The target is a DUF6626 family protein from Alteromonadales, and the sequence used here may be just one domain of it. The site is a largely helical surface with an adjoining loop, and the binder is a nanobody of 122 residues. Every structure and outcome described here is computed, and none comes from an experiment.

Target sequence: MQLQDVYAQLKSMNLCKSKYQFSSEFLGMSKGYYSSVVLTRNDKPSICVLSILEYTLKVLASANNGSKNMIAFGSQNKLLWLAEQVRFLIDENCRSRKRKVYSF

Starting nanobody: QVQLQESGGGSVQAGGSLTLSCAASGYPFRRRAMGWFRQAPGKENEGVAAIYSRRGTITYADSVKGRFTISRDNAKDTVYLRMNSLKPEDTAIYYCASVNINPRTGGEEFYWGQGTQVTVSS

The predicted pose of the binder on its target:
């Protein structure tokens, strides 16, 4: 799962309405970051940006008591699952950095 | 196909305890979220408790906090609901629920058991 898939899922849940909101409220970056840096330049987000996204998804999951009803159960589960997918992207980034051997 | 089977229901006096079990079959991964819901006569379904992953994010309804405990045994593909200090208002049919997420689409599939009756008399 890629960052673009996370954005698409948040839109389908009506939790994110625009790329501007995604950049600022979920990624902690300037409003143009997602569209210009990620989508246009195809730059990989940093571990810091991905960590902010993971944190934000967990906070959003906590804001809903998933034991309230079936909708809340499904929504909380999906947010926690998206956070796990972001954790996987972080881990893949860490693995890629280890393959780049640095002498310091 | 996922199938869920509840057990452990029955009648108890107020202040008593019961433990419900929900055995899952056809579940290929230990990552499924599991939950308990209940329906009292003339009322809508309400959530009771949920456990969301191996790392065990857990939620409870306010009405059962401190009295009920959800737990999961991934080796047995079973979720439990330990119910202590039962009250007459806990009388309901209790349903086990599971959600599966298609990793390609993010689509959710919900599964329900047939239910088990819990009756708490004063």
């Amino acid at each position: 799962m890629q960052l673009q898939d996370v954005y698409a899922q948040l839109k389908s849940m009506n939790l994110c309405k625009s790329k501007y909101q995604f950049s600022s409220e979920f990624l902690g970056m300037s409003k143009g970051y997602y569209s210009s840096v990620v989508l246009t330049r195809n730059d990989k987000p940093s571990i810091c940006v991905l960590s902010i996204l993971e944190y934000t998804l967990k906070v959003l999951a906590s804001a809903n008591n998933g034991s309230k009803n079936m909708i809340a159960f499904g929504s909380q589960n999906k947010l926690l699952w998206l956070a796990e997918q972001v954790r996987f992207l972080i881990d893949e980034n860490c693995r890629s950095r280890k393959r780049k051997v640095y002498s310091f | 196909q996922v199938q869920l089977q509840e057990s452990g229901g029955g009648s108890v006096q107020a202040g008593g305890s019961l433990t419900l079990s929900c055995a899952a079959s056809g579940y290929p991964f230990r990552r499924r979220a599991m939950g308990w819901f209940r329906q009292a006569p003339g009322k809508e379904n309400e959530g009771v408790a949920a456990i969301y992953s191996r790392r065990g994010t857990i939620t409870y309804a306010d009405s059962v906090k401190g009295r009920f405990t959800i737990s999961r045994d991934n080796a047995k593909d079973t979720v439990y609901l330990r119910m202590n200090s039962l009250k007459p208002e806990d009388t309901a049919i209790y349903y086990c629920a599971s959600v599966n997420i298609n990793p390609r689409t993010g689509g959710e599939e919900f599964y329900w058991g047939q239910g088990t009756q819990v009756t708490v008399s004063s």

Residues are numbered sequentially along each chain, not by an antibody scheme. Each step mutates the nanobody and is compared with the parent sequence, meaning the best design so far.

The first step is p.Arg55Tyr in CDR2, where the arginine sits near a like charge, the target's Lys58. The mutation is predicted to strengthen binding and joins the parent sequence. Tyrosine rests against the target's Lys58, Leu80 and Ala83 and hydrogen-bonds to Glu54 and the backbone of Glu84, while the binder's Arg54 gains contact with Leu80 and Trp81. Replacing a repulsion with a ring that can both pack and hydrogen-bond probably explains the gain.

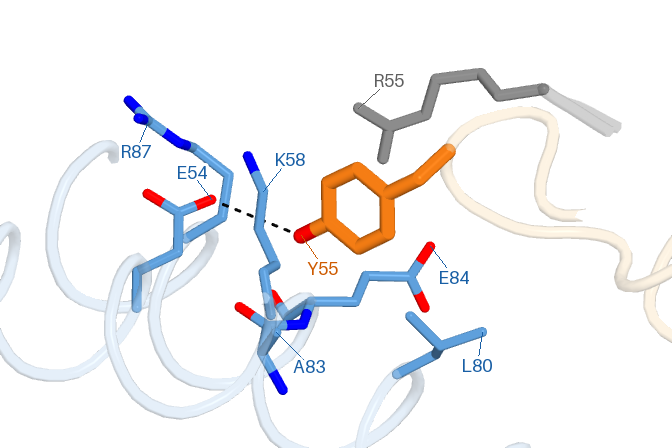
The p.Arg55Tyr mutation near target Glu54, Lys58, Leu80, Ala83 and Glu84, with the old binder laid onto the new pose, the old side chain gray, the new one orange and the target's residues blue. In every panel, a dashed line is a polar contact in that particular model; the text goes by what most predictions agree on, which may be fewer bonds.

Next comes p.Gly35Leu/p.Thr57Phe/p.Glu108Asn. In CDR1, Gly35 only grazes the target's Phe73; in CDR2, Thr57 lies against Leu80; and in CDR3, Glu108 meets Gly74 and Lys78. Predicted affinity falls sharply, and the complex cannot be modelled reliably. The two bulkier side chains may crowd the interface, but no single mutation can be blamed.

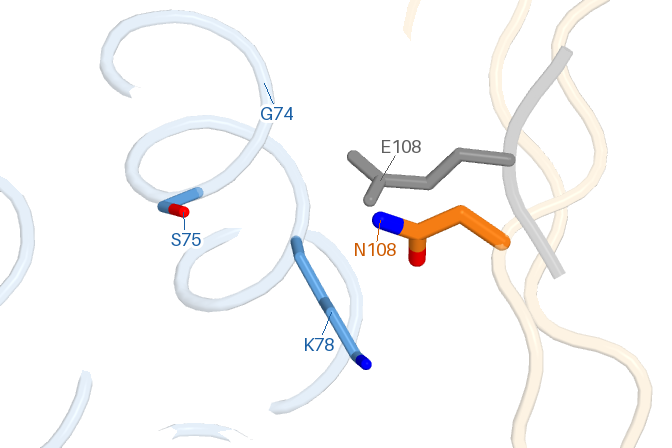
The p.Glu108Asn mutation beside target Gly74, Ser75 and Lys78.

In CDR3, p.Thr105Ile replaces a residue whose backbone hydrogen-bonds to the target's Gln9. This is predicted to impair binding severely, again leaving no trustworthy pose. Isoleucine has the same backbone groups, so the contacts do not explain the loss.

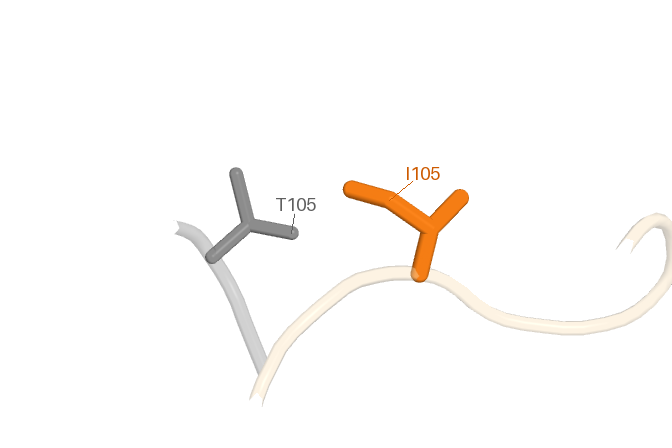
The p.Thr105Ile variant laid onto the earlier design's pose, with no target residue close enough to draw.

One position along, p.Gly106Met adds a side chain where glycine offers only a backbone hydrogen bond to the target's Lys78. The mutation is expected to enhance affinity and is carried forward. Methionine keeps that bond and reaches the target's Met1, Asp5, Gln9 and Trp81. The surface covered by its flexible, nonpolar chain apparently outweighs the loss of the binder's Thr105 bond to Gln9 and Ile101 contact with Asn77.

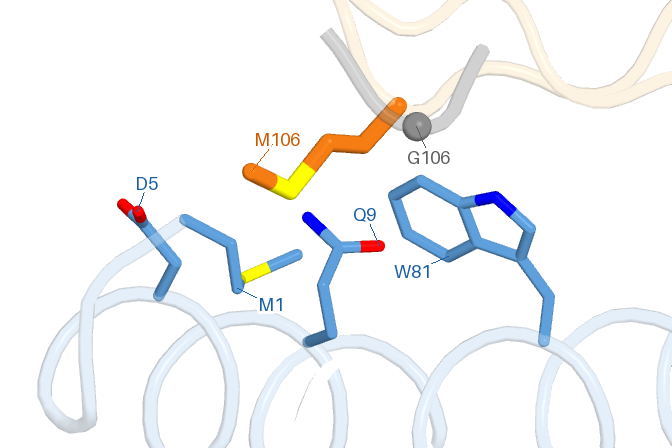
The p.Gly106Met mutation among target Met1, Asp5, Gln9 and Trp81.

The following step is p.Arg31Lys/p.Tyr52Phe/p.Glu108Gln. Arg31 in CDR1 just brushes the target's Glu84, and Glu108 lies against Gly74 and Lys78. Tyr52 in CDR2 covers the target's Phe73, Gln76, Asn77 and Leu80, with a hydrogen bond to Gln76. Predicted binding is essentially unchanged, so the parent sequence stays.

Lys31 finds no lasting partner, Phe52 keeps the packing without the hydrogen bond, and Gln108 adds bonds to the target's Asn77 and the backbone of Gly74. The tyrosine hydroxyl may be dispensable, though gains and losses could also be cancelling.

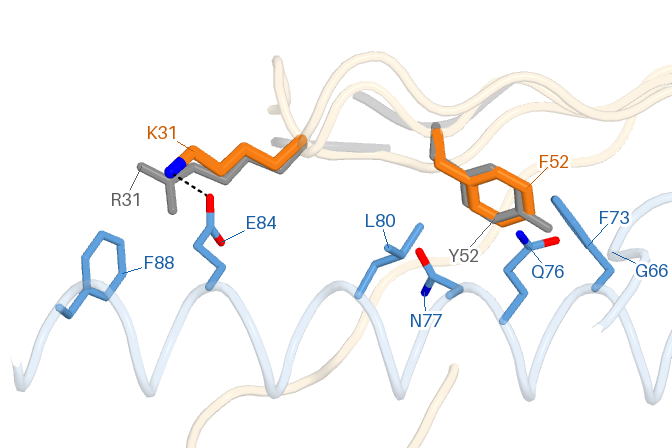
The p.Tyr52Phe and p.Arg31Lys mutations with target Phe73, Gln76, Asn77, Leu80 and Glu84.

With p.Thr57Ser/p.Ile101Leu/p.Met106Glu, the affected contacts are Thr57 on the target's Leu80, Ile101 of CDR3 on Lys78 and Trp81, and Met106 on the patch around Met1 and Trp81. The variant scores far below the parent sequence in predicted binding and yields no dependable structure. A glutamate near the target's Asp5 could be repelled, but the other mutations may contribute too.

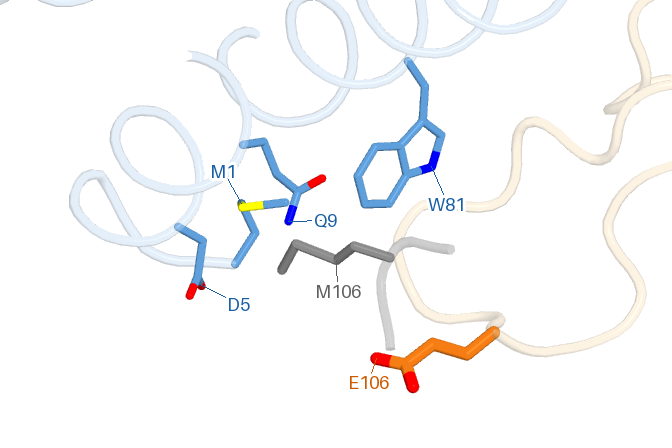
The p.Met106Glu mutation laid onto the earlier design's pose, near target Met1, Asp5, Gln9 and Trp81.

Then comes p.Ala33Ser/p.Arg54Ala/p.Glu108Gln. Ala33 in CDR1 touches the target's Phe73 and Asn77, and Glu108 still meets Gly74 and Lys78. Arg54 lies along the target's Leu80, Trp81 and Glu84, forming a salt bridge with the glutamate. The combination is predicted to strengthen binding greatly and becomes the parent sequence.

Ser33 and Gln108 both hydrogen-bond to the target's Asn77, and Gln108 also bonds to the backbone of Gly74. Ala54 gives up the salt bridge but stays against Leu80 and Glu84, while the binder's Tyr55 engages Glu84 more closely and leaves Leu80. Satisfying the amide of Asn77 is a plausible benefit. Still, no mutation is isolated, and Gln108 made the same bonds earlier in a variant with no net gain.

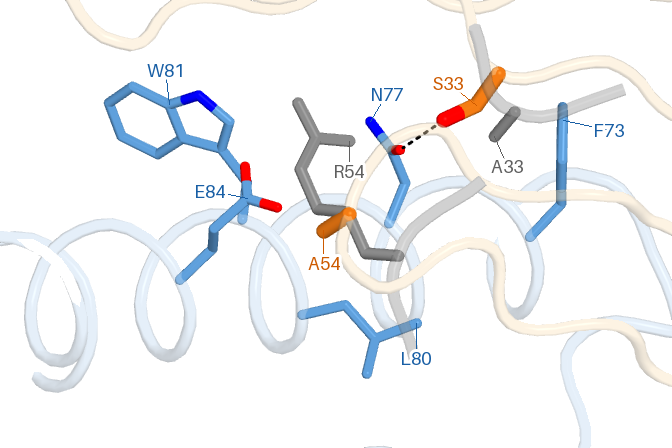
The p.Arg54Ala and p.Ala33Ser mutations beside target Phe73, Asn77, Leu80, Trp81 and Glu84.

The p.Ile101Val mutation shortens a side chain that now touches the target's Asn77 and Trp81. Predicted affinity holds about level, and isoleucine is retained. Valine keeps only the Trp81 contact, which suggests that reaching Asn77 from here matters little.

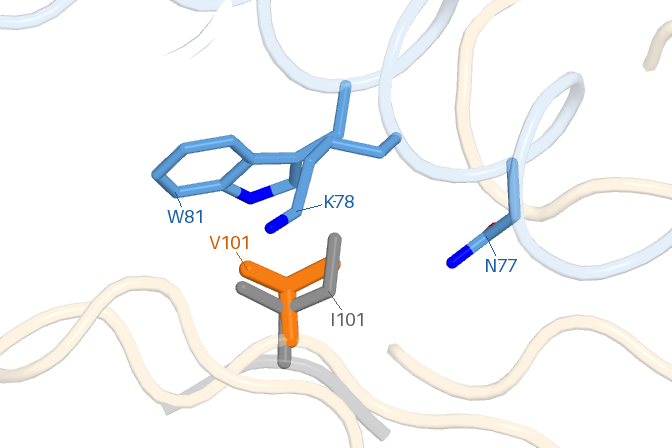
The p.Ile101Val mutation near target Asn77, Lys78 and Trp81.

At p.Ala54Ser, the outgoing alanine rests on the target's Leu80 and Glu84. The variant scores about even with the parent sequence in predicted binding and is not adopted. Serine keeps both contacts and hydrogen-bonds to Glu84, but the backbone of the binder's Tyr55 loses its own bond to that residue. One bond may simply replace the other.

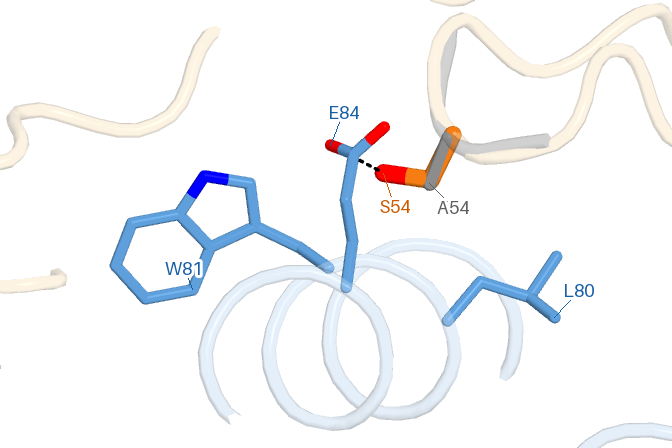
The p.Ala54Ser mutation next to target Leu80, Trp81 and Glu84.

The next mutation, p.Tyr52Arg, replaces the ring that spans the target's Phe73, Gln76, Asn77 and Leu80 and bonds to Gln76. It is expected to reduce affinity markedly. Yet arginine keeps all these contacts and adds a hydrogen bond to the backbone of Phe73, so the contacts alone do not account for the result. Burying a flexible, charged group without a countercharge may be the cost.

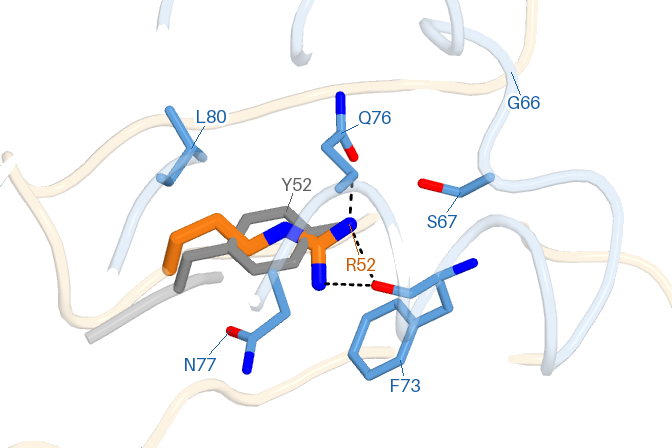
The p.Tyr52Arg mutation among target Phe73, Gln76, Asn77 and Leu80.

With p.Tyr52Leu, a nonpolar side chain takes the place of the same ring and its Gln76 bond. This is predicted to weaken binding. Leucine touches the same target residues but makes no hydrogen bond. Phenylalanine also lacked that bond in a variant that held level, so the broad, flat ring is probably what is missed.

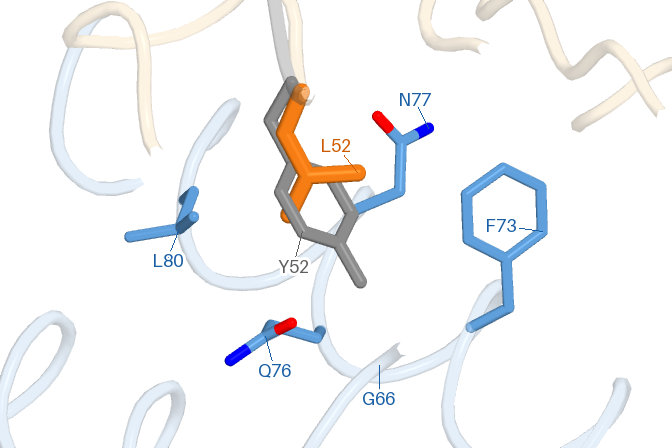
The p.Tyr52Leu mutation facing target Phe73, Gln76, Asn77 and Leu80.

The p.Tyr52Glu step puts an acid where tyrosine lies across the target helix from Phe73 to Leu80. Predicted affinity falls steeply. Glutamate holds on to Leu80 alone, and the binder's Gly47 and Thr59 lose hydrogen bonds to Ser67 in the target's loop. This partly nonpolar surface seems to suit a negative charge no better than a positive one.

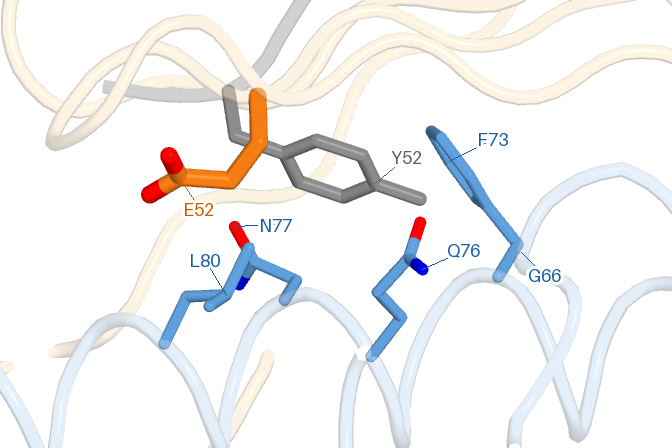
The p.Tyr52Glu mutation with target Phe73, Gln76, Asn77 and Leu80.

Another step combines p.Ala54Leu/p.Tyr55Val/p.Ile101Leu. Ala54 touches the target's Leu80 and Glu84, and Ile101 touches Asn77 and Trp81. Tyr55 packs against the target's Lys58, Ala83 and Glu84 while hydrogen-bonding to Glu54, Ala83 and Glu84. The set is predicted to impair binding heavily.

Leu54 shifts to Trp81 and Glu84, and Leu101 to Lys78 and Trp81, but Val55 makes no persistent contact. Losing the tyrosine's network is the likeliest cause, although the leucines are not tested alone.

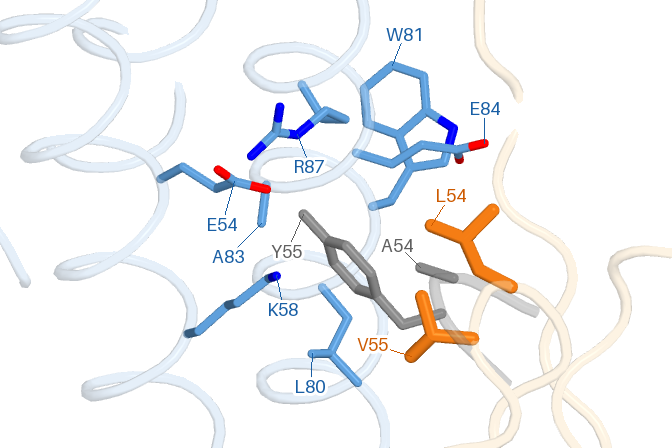
The p.Tyr55Val and p.Ala54Leu mutations near target Glu54, Lys58, Leu80, Trp81, Ala83 and Glu84.

In p.Ser33Leu/p.Tyr52His/p.Ser53Tyr, the outgoing Ser33 bonds to the target's Asn77, Tyr52 covers the patch around Phe73, and Ser53 in CDR2 scarcely reaches Glu84. The variant scores well below the parent sequence in predicted binding. Leu33 presses on Phe73, Gln76 and Asn77 without the hydrogen bond, and His52 retains only Leu80. Tyr53 bonds to Glu84, but the binder's Ala54 loses its contacts. The larger residues may displace CDR2, and histidine's smaller, polar ring may be a poor substitute.

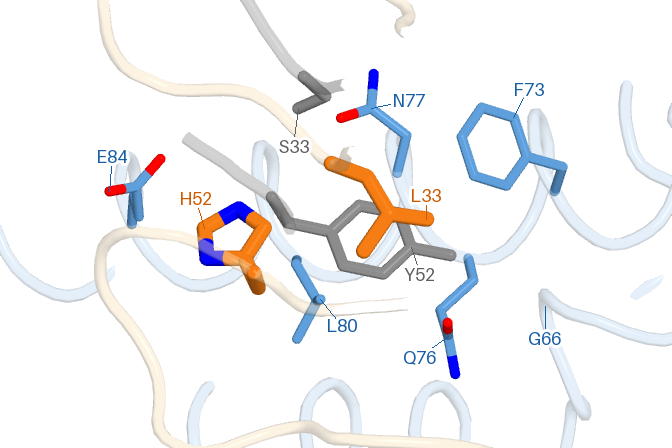
The p.Tyr52His and p.Ser33Leu mutations around target Phe73, Gln76, Asn77 and Leu80.

The p.Tyr52Gly mutation removes the side chain that covers the target's Phe73, Gln76, Asn77 and Leu80. It is expected to reduce affinity drastically. Glycine makes only a glancing contact with Leu80, and the binder's Ala54 loses its hold on that residue too. This fits the idea that a large, uncharged ring at position 52 anchors CDR2.

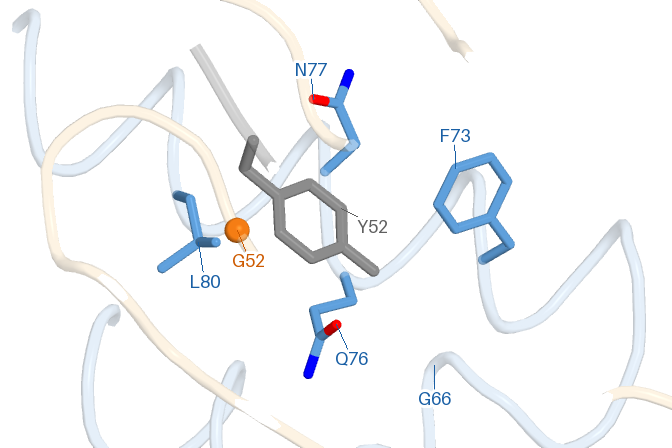
The p.Tyr52Gly mutation opposite target Phe73, Gln76, Asn77 and Leu80.

The p.Tyr55Gly/p.Val99Ala/p.Met106Gly step changes Tyr55 with its network around the target's Glu54 and Glu84, Val99 of CDR3 on Phe73 and Asn77, and Met106 on the Met1 and Trp81 patch. Predicted affinity falls. Gly55 hardly reaches Glu84, Ala99 keeps only Phe73, and Gly106 keeps just its backbone bond to Lys78. The binder's Thr105 regains its bond to Gln9, which apparently cannot make up for the lost side-chain contacts.

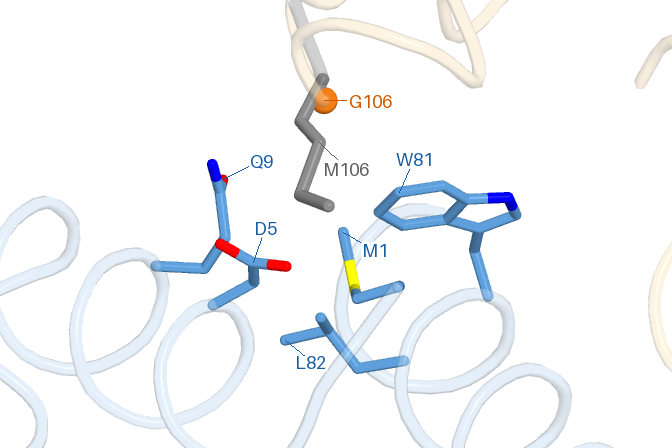
The p.Met106Gly mutation beside target Met1, Asp5, Gln9 and Trp81.

The best design overall is p.Ala33Ser/p.Arg54Ala/p.Arg55Tyr/p.Gly106Met/p.Glu108Gln. It is predicted to bind far more strongly than the starting nanobody, and its interface is modelled with confidence.

Final nanobody: QVQLQESGGGSVQAGGSLTLSCAASGYPFRRRSMGWFRQAPGKENEGVAAIYSAYGTITYADSVKGRFTISRDNAKDTVYLRMNSLKPEDTAIYYCASVNINPRTMGQEFYWGQGTQVTVSS

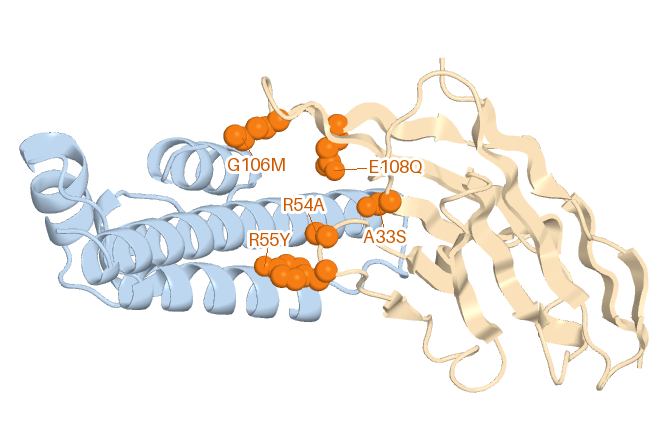
The whole final complex, with the target pale blue, the binder pale orange and the side chains that differ from the start as orange spheres.

The predictions favor a binder that covers the target helix around Phe73, Asn77 and Leu80 with a large, uncharged aromatic ring at position 52: tyrosine, or possibly phenylalanine. On either side, they favor tyrosine at 55, reaching the target's Glu54, Lys58 and Glu84, and methionine at 106, against Met1 and Trp81. Ser33 and Gln108, which bond to the target's Asn77, are favored as a set with a small residue at 54, where alanine and serine do about equally well. Position 101 accepts isoleucine or valine against Trp81. The binder's Phe37, Phe110 and Trp112 pack around the target's Met70, but their importance is untested.

The predictions argue against a charged or smaller side chain at 52, arginine at 55 beside the target's Lys58, and isoleucine at 105. Combinations that strip the ring from 55, add bulk at 33 or 35, or put an acid at 106 also fare poorly, though the blame there is shared. An extra hydrogen bond does not by itself raise predicted affinity at this site, where a side chain's shape and charge also have to suit the surface it covers.